Designing a nanobody against a Methylovulum transporter

The target is a transporter from Methylovulum, or possibly one domain of it.

Target sequence: MNTSEVNGHNQIKGKIRTIHTRDVLSEIELDTAAGIITSIITTSSLKTLGLAVGQEAVALVKTTQFALAKP

Starting nanobody, numbered sequentially along the chain: QVQLVESGGGLVQAGGSLRLSCAASRRSSILLQMAWFRQAPGKEREFVAKISFLSGSTTYGDSVKGRFTISRDNAEYLVYLQMDSLKPEDTAVYYCAAGRTETGEVGEEEFDYWGQGTQVTVSS

Predicted structure:
Amino acid sequence: MNTSEVNGHNQIKGKIRTIHTRDVLSEIELDTAAGIITSIITTSSLKTLGLAVGQEAVALVKTTQFALAKP
Amino acid sequence: QVQLVESGGGLVQAGGSLRLSCAASRRSSILLQMAWFRQAPGKEREFVAKISFLSGSTTYGDSVKGRFTISRDNAEYLVYLQMDSLKPEDTAVYYCAAGRTETGEVGEEEFDYWGQGTQVTVSS
């Protein structure tokens, strides 16, 4: 999924603060104005996208994947 | 399990040069960074240099900056430490280390796998 395929309001900008690899999947912590967000992507995607600690990145979320809860 | 094998250590005169190598021999595709540490007799292990496999960025300890260069082979999992202008104070066992987590820090806790070490001796 790329930024042109996602509603502009569902794009969360941040800086990558931690990357941890597993065999198939990798965890990325993104430091954002809304706090720390964890993204899980394939390890091959991590390498293909060229993501690294300290880089700016955008978390992309489909509108159907948000849930709301009353505090 | 990742295995790290250091090579290239030895005896050299002050002012000389050595090149250390470290190869990851198993499951190296999960590695995000590799580093060199060293430990002189009676001293604590200290950070020497690291390289990120994701960004290619390098970091050096203050005592070696400008004299040592960490680099990576195009094969991705072979790392070198070029040591120039060597001093007797550089005498130590040099350890290769590798990690699956990258936070930008350089402490020993950042590295999951360690080699057995290779001796570098710099004579006066």

All the structures and binding outcomes here are computer predictions, and none comes from an experiment.

The first variant puts tryptophan in place of Ser55, in the nanobody's CDR2 loop. The starting design, our initial baseline, has no reliable position on the target, so its contacts are unknown. Predicted binding is reduced. The variant cannot be placed reliably either, leaving no structural explanation.

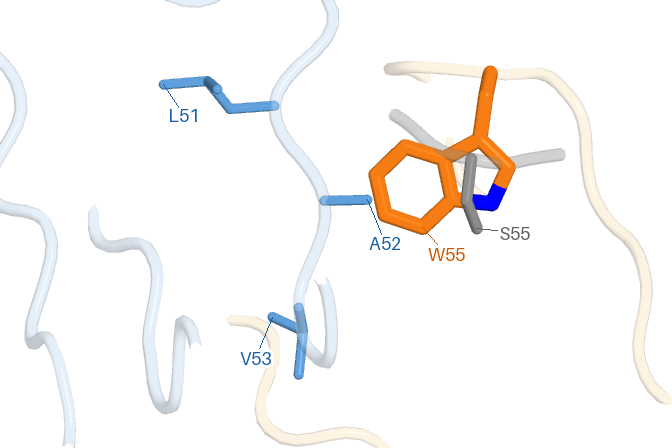
Tryptophan in place of Ser55 near target Leu51, Ala52 and Val53, with the old side chain gray, the new one orange and target residues blue. In every panel, a dashed line is a polar contact in that particular model; the text goes by what most predictions agree on, which may be fewer bonds.

Next come tyrosine in place of Ser55 and, in CDR3, threonine in place of Arg100 and tyrosines in place of Glu102 and Gly104. Together they are expected to reduce affinity. Tyrosines are common in antibody interfaces, but these three bring no settled binding mode.

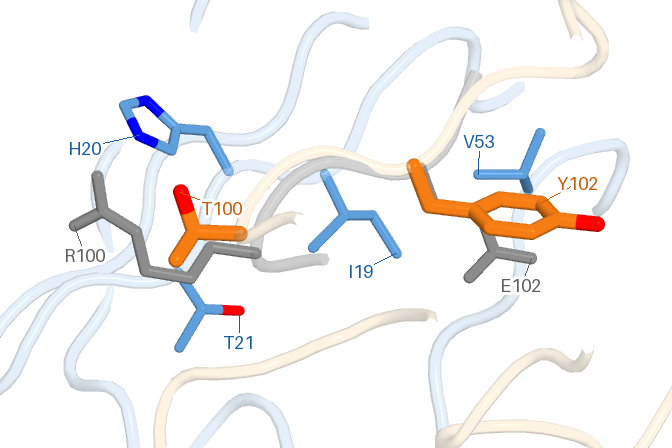
Tyrosine in place of Glu102 and threonine in place of Arg100, with target Ile19, His20, Thr21 and Val53.

Another variant of the starting design has valine in place of Leu32 in CDR1, aspartate in place of Ser55, isoleucine in place of Thr101 and proline in place of Glu102. This reduces predicted binding, again without trustworthy contacts to say why.

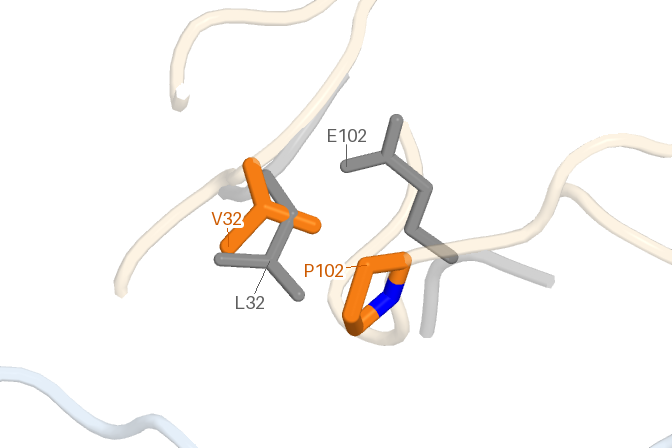
Proline in place of Glu102 and valine in place of Leu32, with the baseline overlaid on the variant.

Leucine in place of Arg100 removes a positive charge from CDR3. Predicted binding is about the same and the placement remains uncertain, so the starting design stays the baseline.

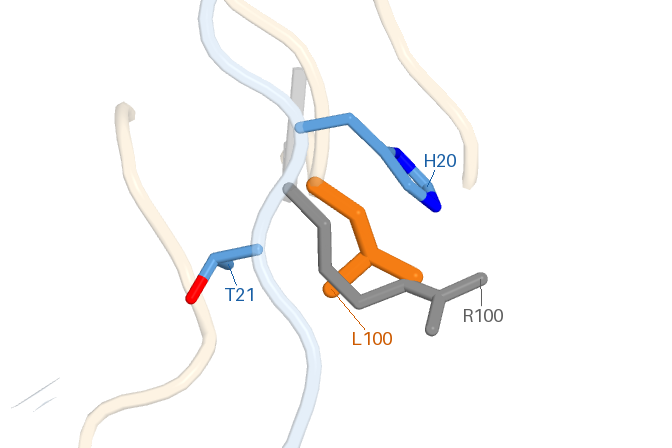
Leucine in place of Arg100, with target His20 and Thr21.

The next variant combines arginine in place of Ile30 in CDR1, tryptophan in place of Ser55, arginine in place of Thr101 and tyrosine in place of Gly104. Predicted binding is greatly improved, and this becomes the baseline.

The nanobody now has a well-defined site. Its Tyr104 lies against target Lys15, Ile16, Arg17 and Val53, hydrogen-bonds to Asp31 and pairs backbones with Arg17. Its Trp55 covers target Lys47, Gly50 and Ala52 and hydrogen-bonds to the backbone of Leu51. Both aromatics plausibly suit these patches by combining a broad face with a polar group. The nanobody's Arg101 rests on target Thr18 and His20, while its Arg30 forms a salt bridge with target Asp23, close to the like charge of Arg22. No single substitution can take the credit, and both Trp55 and Tyr104 appear in earlier variants that fare worse.

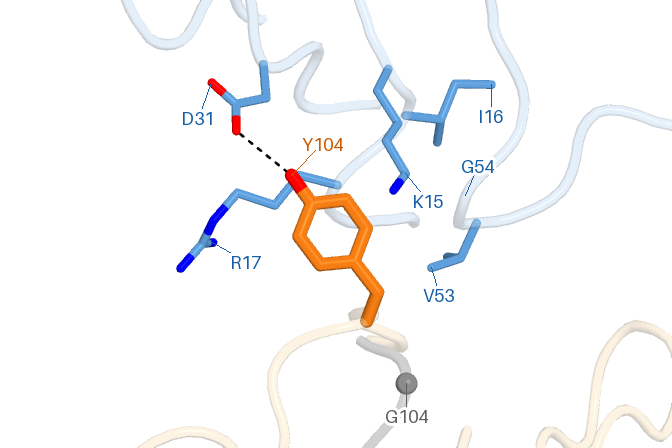
Tyrosine in place of Gly104, with target Lys15, Ile16, Arg17, Asp31 and Val53.

Valine in place of Leu54 shortens a CDR2 side chain that touches target Ile19 and Leu46. It is expected to reduce affinity sharply. The binding mode becomes uncertain, perhaps because valine cannot reach far enough into this hydrophobic patch.

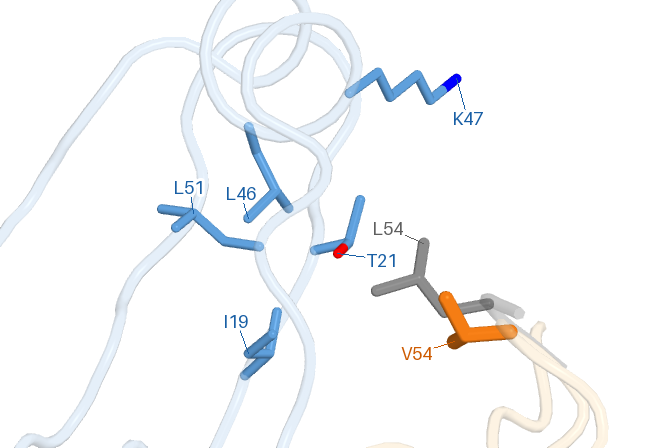
Valine in place of Leu54, with target Ile19, Leu46 and Lys47.

In CDR3, leucine goes in place of Arg101, which lies along target Thr18 and His20. Predicted binding is greatly reduced, and the nanobody loses its defined position. This polar surface may need arginine's length, its charge or both.

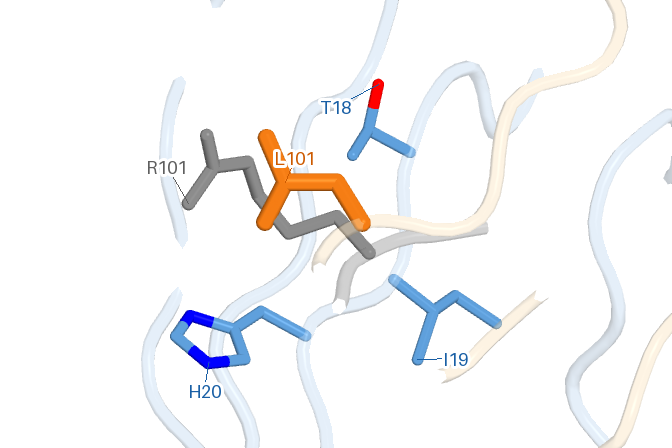
Leucine in place of Arg101, with target Thr18, Ile19 and His20.

Methionine in place of Ser52 changes a CDR2 residue with no consistent target contact. The substitution is expected to enhance affinity and joins the baseline. Met52 reaches target Val53, while the nanobody's Glu102 loses its contact there. A flexible, nonpolar side chain is probably a good partner for that valine.

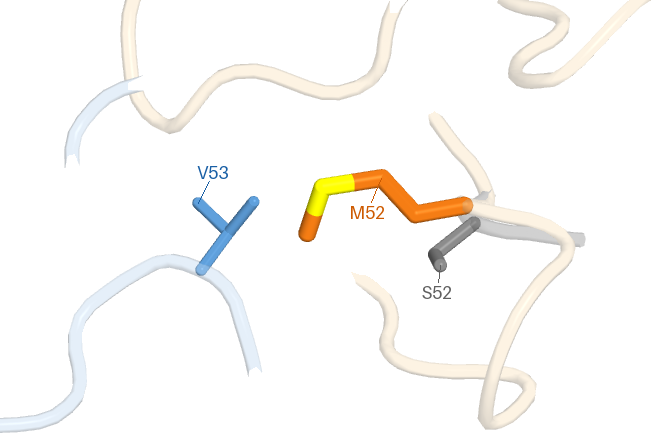
Methionine in place of Ser52, with target Val53.

In CDR1, asparagine goes in place of Leu32, which sits against target His20 and Thr21. Predicted binding is improved, and Asn32 is carried forward. It gives up target His20 but still touches Thr21 and adds a hydrogen bond to its backbone. The nanobody's Arg30 now bonds to that backbone too, and its Glu102 settles against target Ile19 and Val53. The amide likely helps by satisfying a backbone group that leucine cannot.

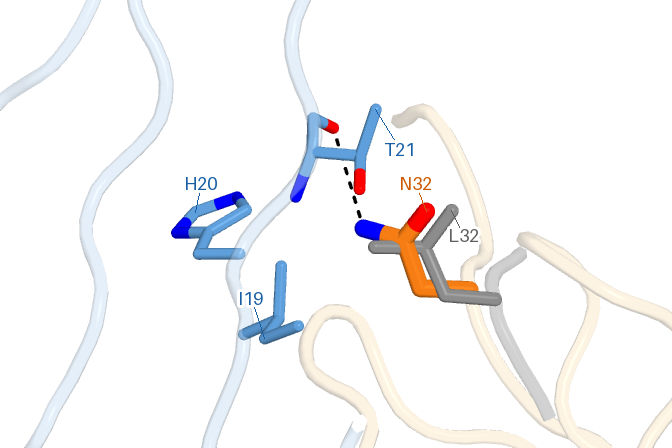
Asparagine in place of Leu32, with target Ile19, His20 and Thr21.

Threonine in place of Asn32 offers target Thr21 a different polar neighbor. This is expected to reduce affinity. Thr32 only grazes the target, the hydrogen bond disappears, and the nanobody's Arg30 and Glu102 lose their newly gained contacts. Polarity alone seems insufficient without asparagine's reach and shape.

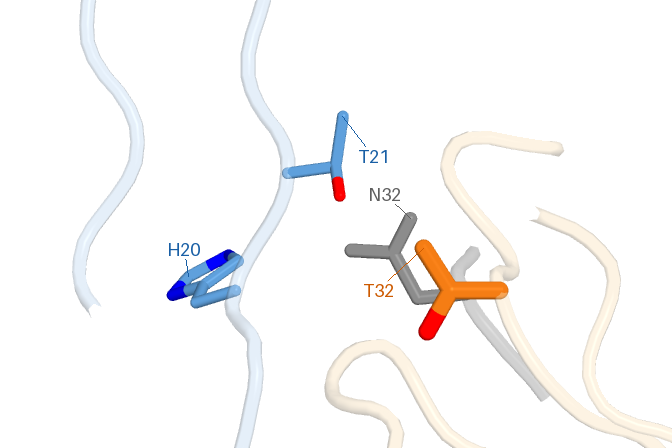
Threonine in place of Asn32, with target His20 and Thr21.

The following variant has asparagines in place of Arg30, Arg100 and Thr103, plus valine in place of Glu102. In the baseline, Arg30 contacts target Thr21 through Asp23, Arg100 brushes target His20, and Glu102 and Thr103 hydrogen-bond along the target strand from Arg17 to Ile19. Predicted binding is much reduced, with no dependable placement. Disturbing the fit along that strand is one possible cause, though the four effects cannot be separated.

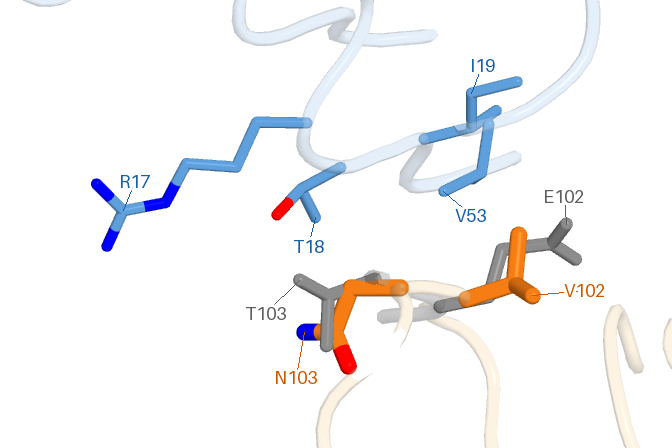
Valine in place of Glu102 and asparagine in place of Thr103, with target Arg17, Thr18, Ile19 and Val53.

Isoleucine in place of Arg100 alters only the residue that brushes target His20. Predicted binding is essentially unchanged, and the baseline keeps arginine. Isoleucine makes equally faint contact, suggesting that this position contributes little.

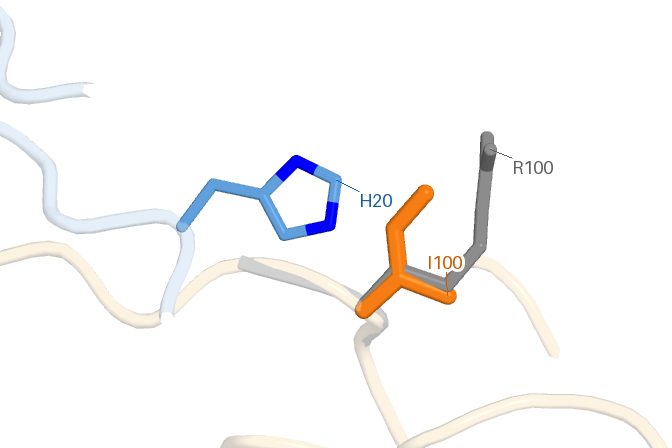
Isoleucine in place of Arg100, with target His20.

Next are glutamine in place of Arg30, tyrosine in place of Met52, isoleucine in place of Trp55 and tryptophan in place of Thr103. The old residues' target partners include Asp23, Val53, Lys47 and Thr18, respectively. A large reduction in affinity is expected. No reliable complex emerges, so crowding at nanobody positions 52 and 103 and loss of the ring at 55 are only candidate explanations.

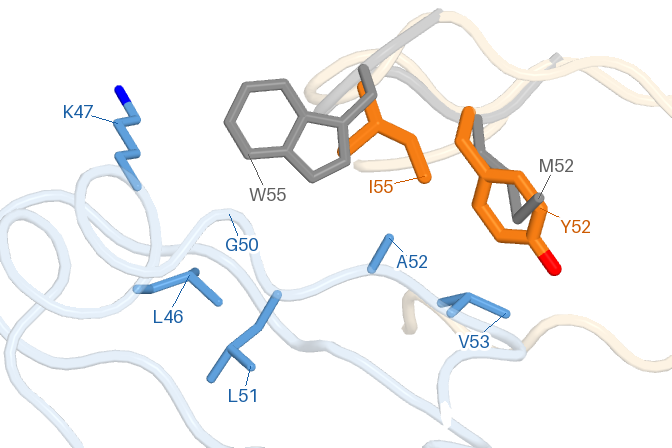
Isoleucine in place of Trp55 and tyrosine in place of Met52, overlaid on the baseline complex, with target Lys47, Gly50, Leu51, Ala52 and Val53.

Another combination puts histidine in place of Arg30, glutamate in place of Thr103, glycine in place of Tyr104 and glutamine in place of Glu105. Arg30 pairs with target Asp23, and the other three all engage target Arg17, Glu105 through a salt bridge. Predicted binding is strongly reduced.

Gly104 keeps the backbone bond to target Arg17 but none of tyrosine's side-chain contacts, and Glu103 holds only target Thr18. His30 and Gln105 make no lasting contact. The nanobody also loses Glu102's packing and Glu110's salt bridge to target Arg17. Backbone pairing apparently needs support from the surrounding side chains.

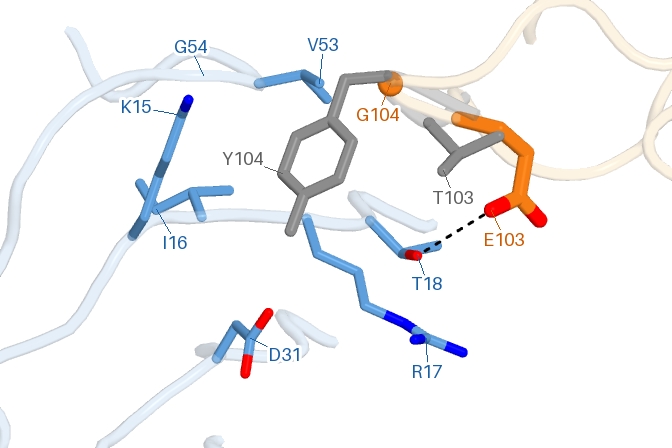
Glycine in place of Tyr104 and glutamate in place of Thr103, with target Lys15 through Thr18, Asp31 and Val53.

Tryptophan in place of Asn32 comes together with serines in place of Trp55 and Arg100 and histidine in place of Tyr104. The old residues hydrogen-bond to target Thr21, Leu51, Arg17 and Asp31, while Arg100 only skims the surface. This set is expected to reduce affinity greatly. The binding mode is unresolved, possibly because both large aromatics shrink while position 32 gains bulk.

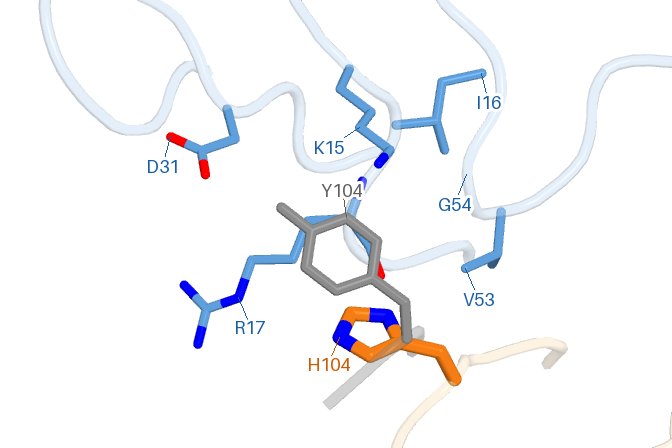
Histidine in place of Tyr104, with target Lys15, Ile16, Arg17, Asp31 and Val53.

Phenylalanine in place of Arg30 replaces the residue that bonds to target Thr21 and Asp23. Predicted binding is about unchanged, so the baseline stands. Phe30 has no steady contact, although the nanobody's Asn32 gains a hydrogen bond to target Thr21. That bond may compensate, or the salt bridge may be worth little beside the target's positive Arg22.

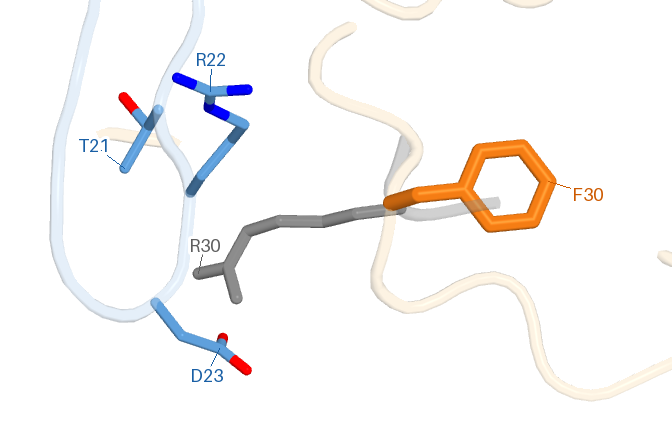
Phenylalanine in place of Arg30, with target Thr21, Arg22 and Asp23.

Tyrosine in place of Leu54 enlarges the side chain nestled against target Ile19, Leu46 and Lys47. Predicted binding is sharply reduced. Tyr54 keeps the latter two contacts and adds a hydrogen bond to the backbone of target Lys47, but loses Ile19. The nanobody's Asn32 and Trp55 also stop packing against target Thr21 and Lys47, respectively. Since the smaller valine fares poorly too, this spot seems to require leucine's particular size and shape.

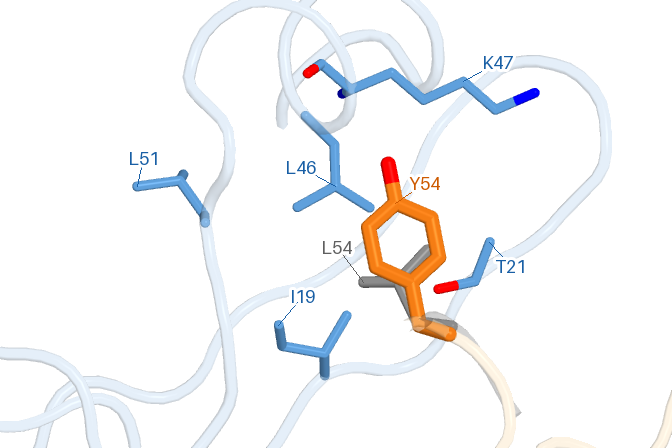
Tyrosine in place of Leu54, with target Ile19, Thr21, Leu46 and Lys47.

The best design overall carries six substitutions: Arg30, Asn32, Met52, Trp55, Arg101 and Tyr104. Its interface is confidently modelled, and predicted binding is greatly improved over the start.

Final sequence: QVQLVESGGGLVQAGGSLRLSCAASRRSSRLNQMAWFRQAPGKEREFVAKIMFLWGSTTYGDSVKGRFTISRDNAEYLVYLQMDSLKPEDTAVYYCAAGRRETYEVGEEEFDYWGQGTQVTVSS

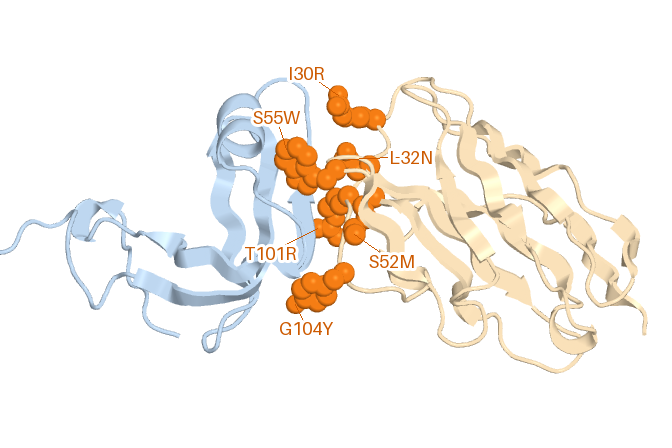
The final complex, with the target pale blue, the nanobody pale orange and the substituted side chains as orange spheres.

The predictions favor a CDR3 that follows the target strand from Lys15 to His20. Nanobody Glu102, Thr103 and Tyr104 hydrogen-bond to its backbone, and the tyrosine adds broad packing and a bond to target Asp31. Complementary charges flank this stretch: in the final model, Arg101 pairs with target Glu29, and Glu105 and Glu110 with target Arg17. In CDR2, the favored side chains are nonpolar, with Met52 on target Val53, Leu54 between target Ile19 and the Leu46 helix, and Trp55 across the adjoining loop. In CDR1, Asn32 supplies an amide for the backbone of target Thr21.

Nanobody positions 30 and 100 look more forgiving. The predictions argue against resizing Leu54, trading Arg101 for leucine, shortening Asn32, or making combined changes that strip out the aromatics or rework the residues along the target strand.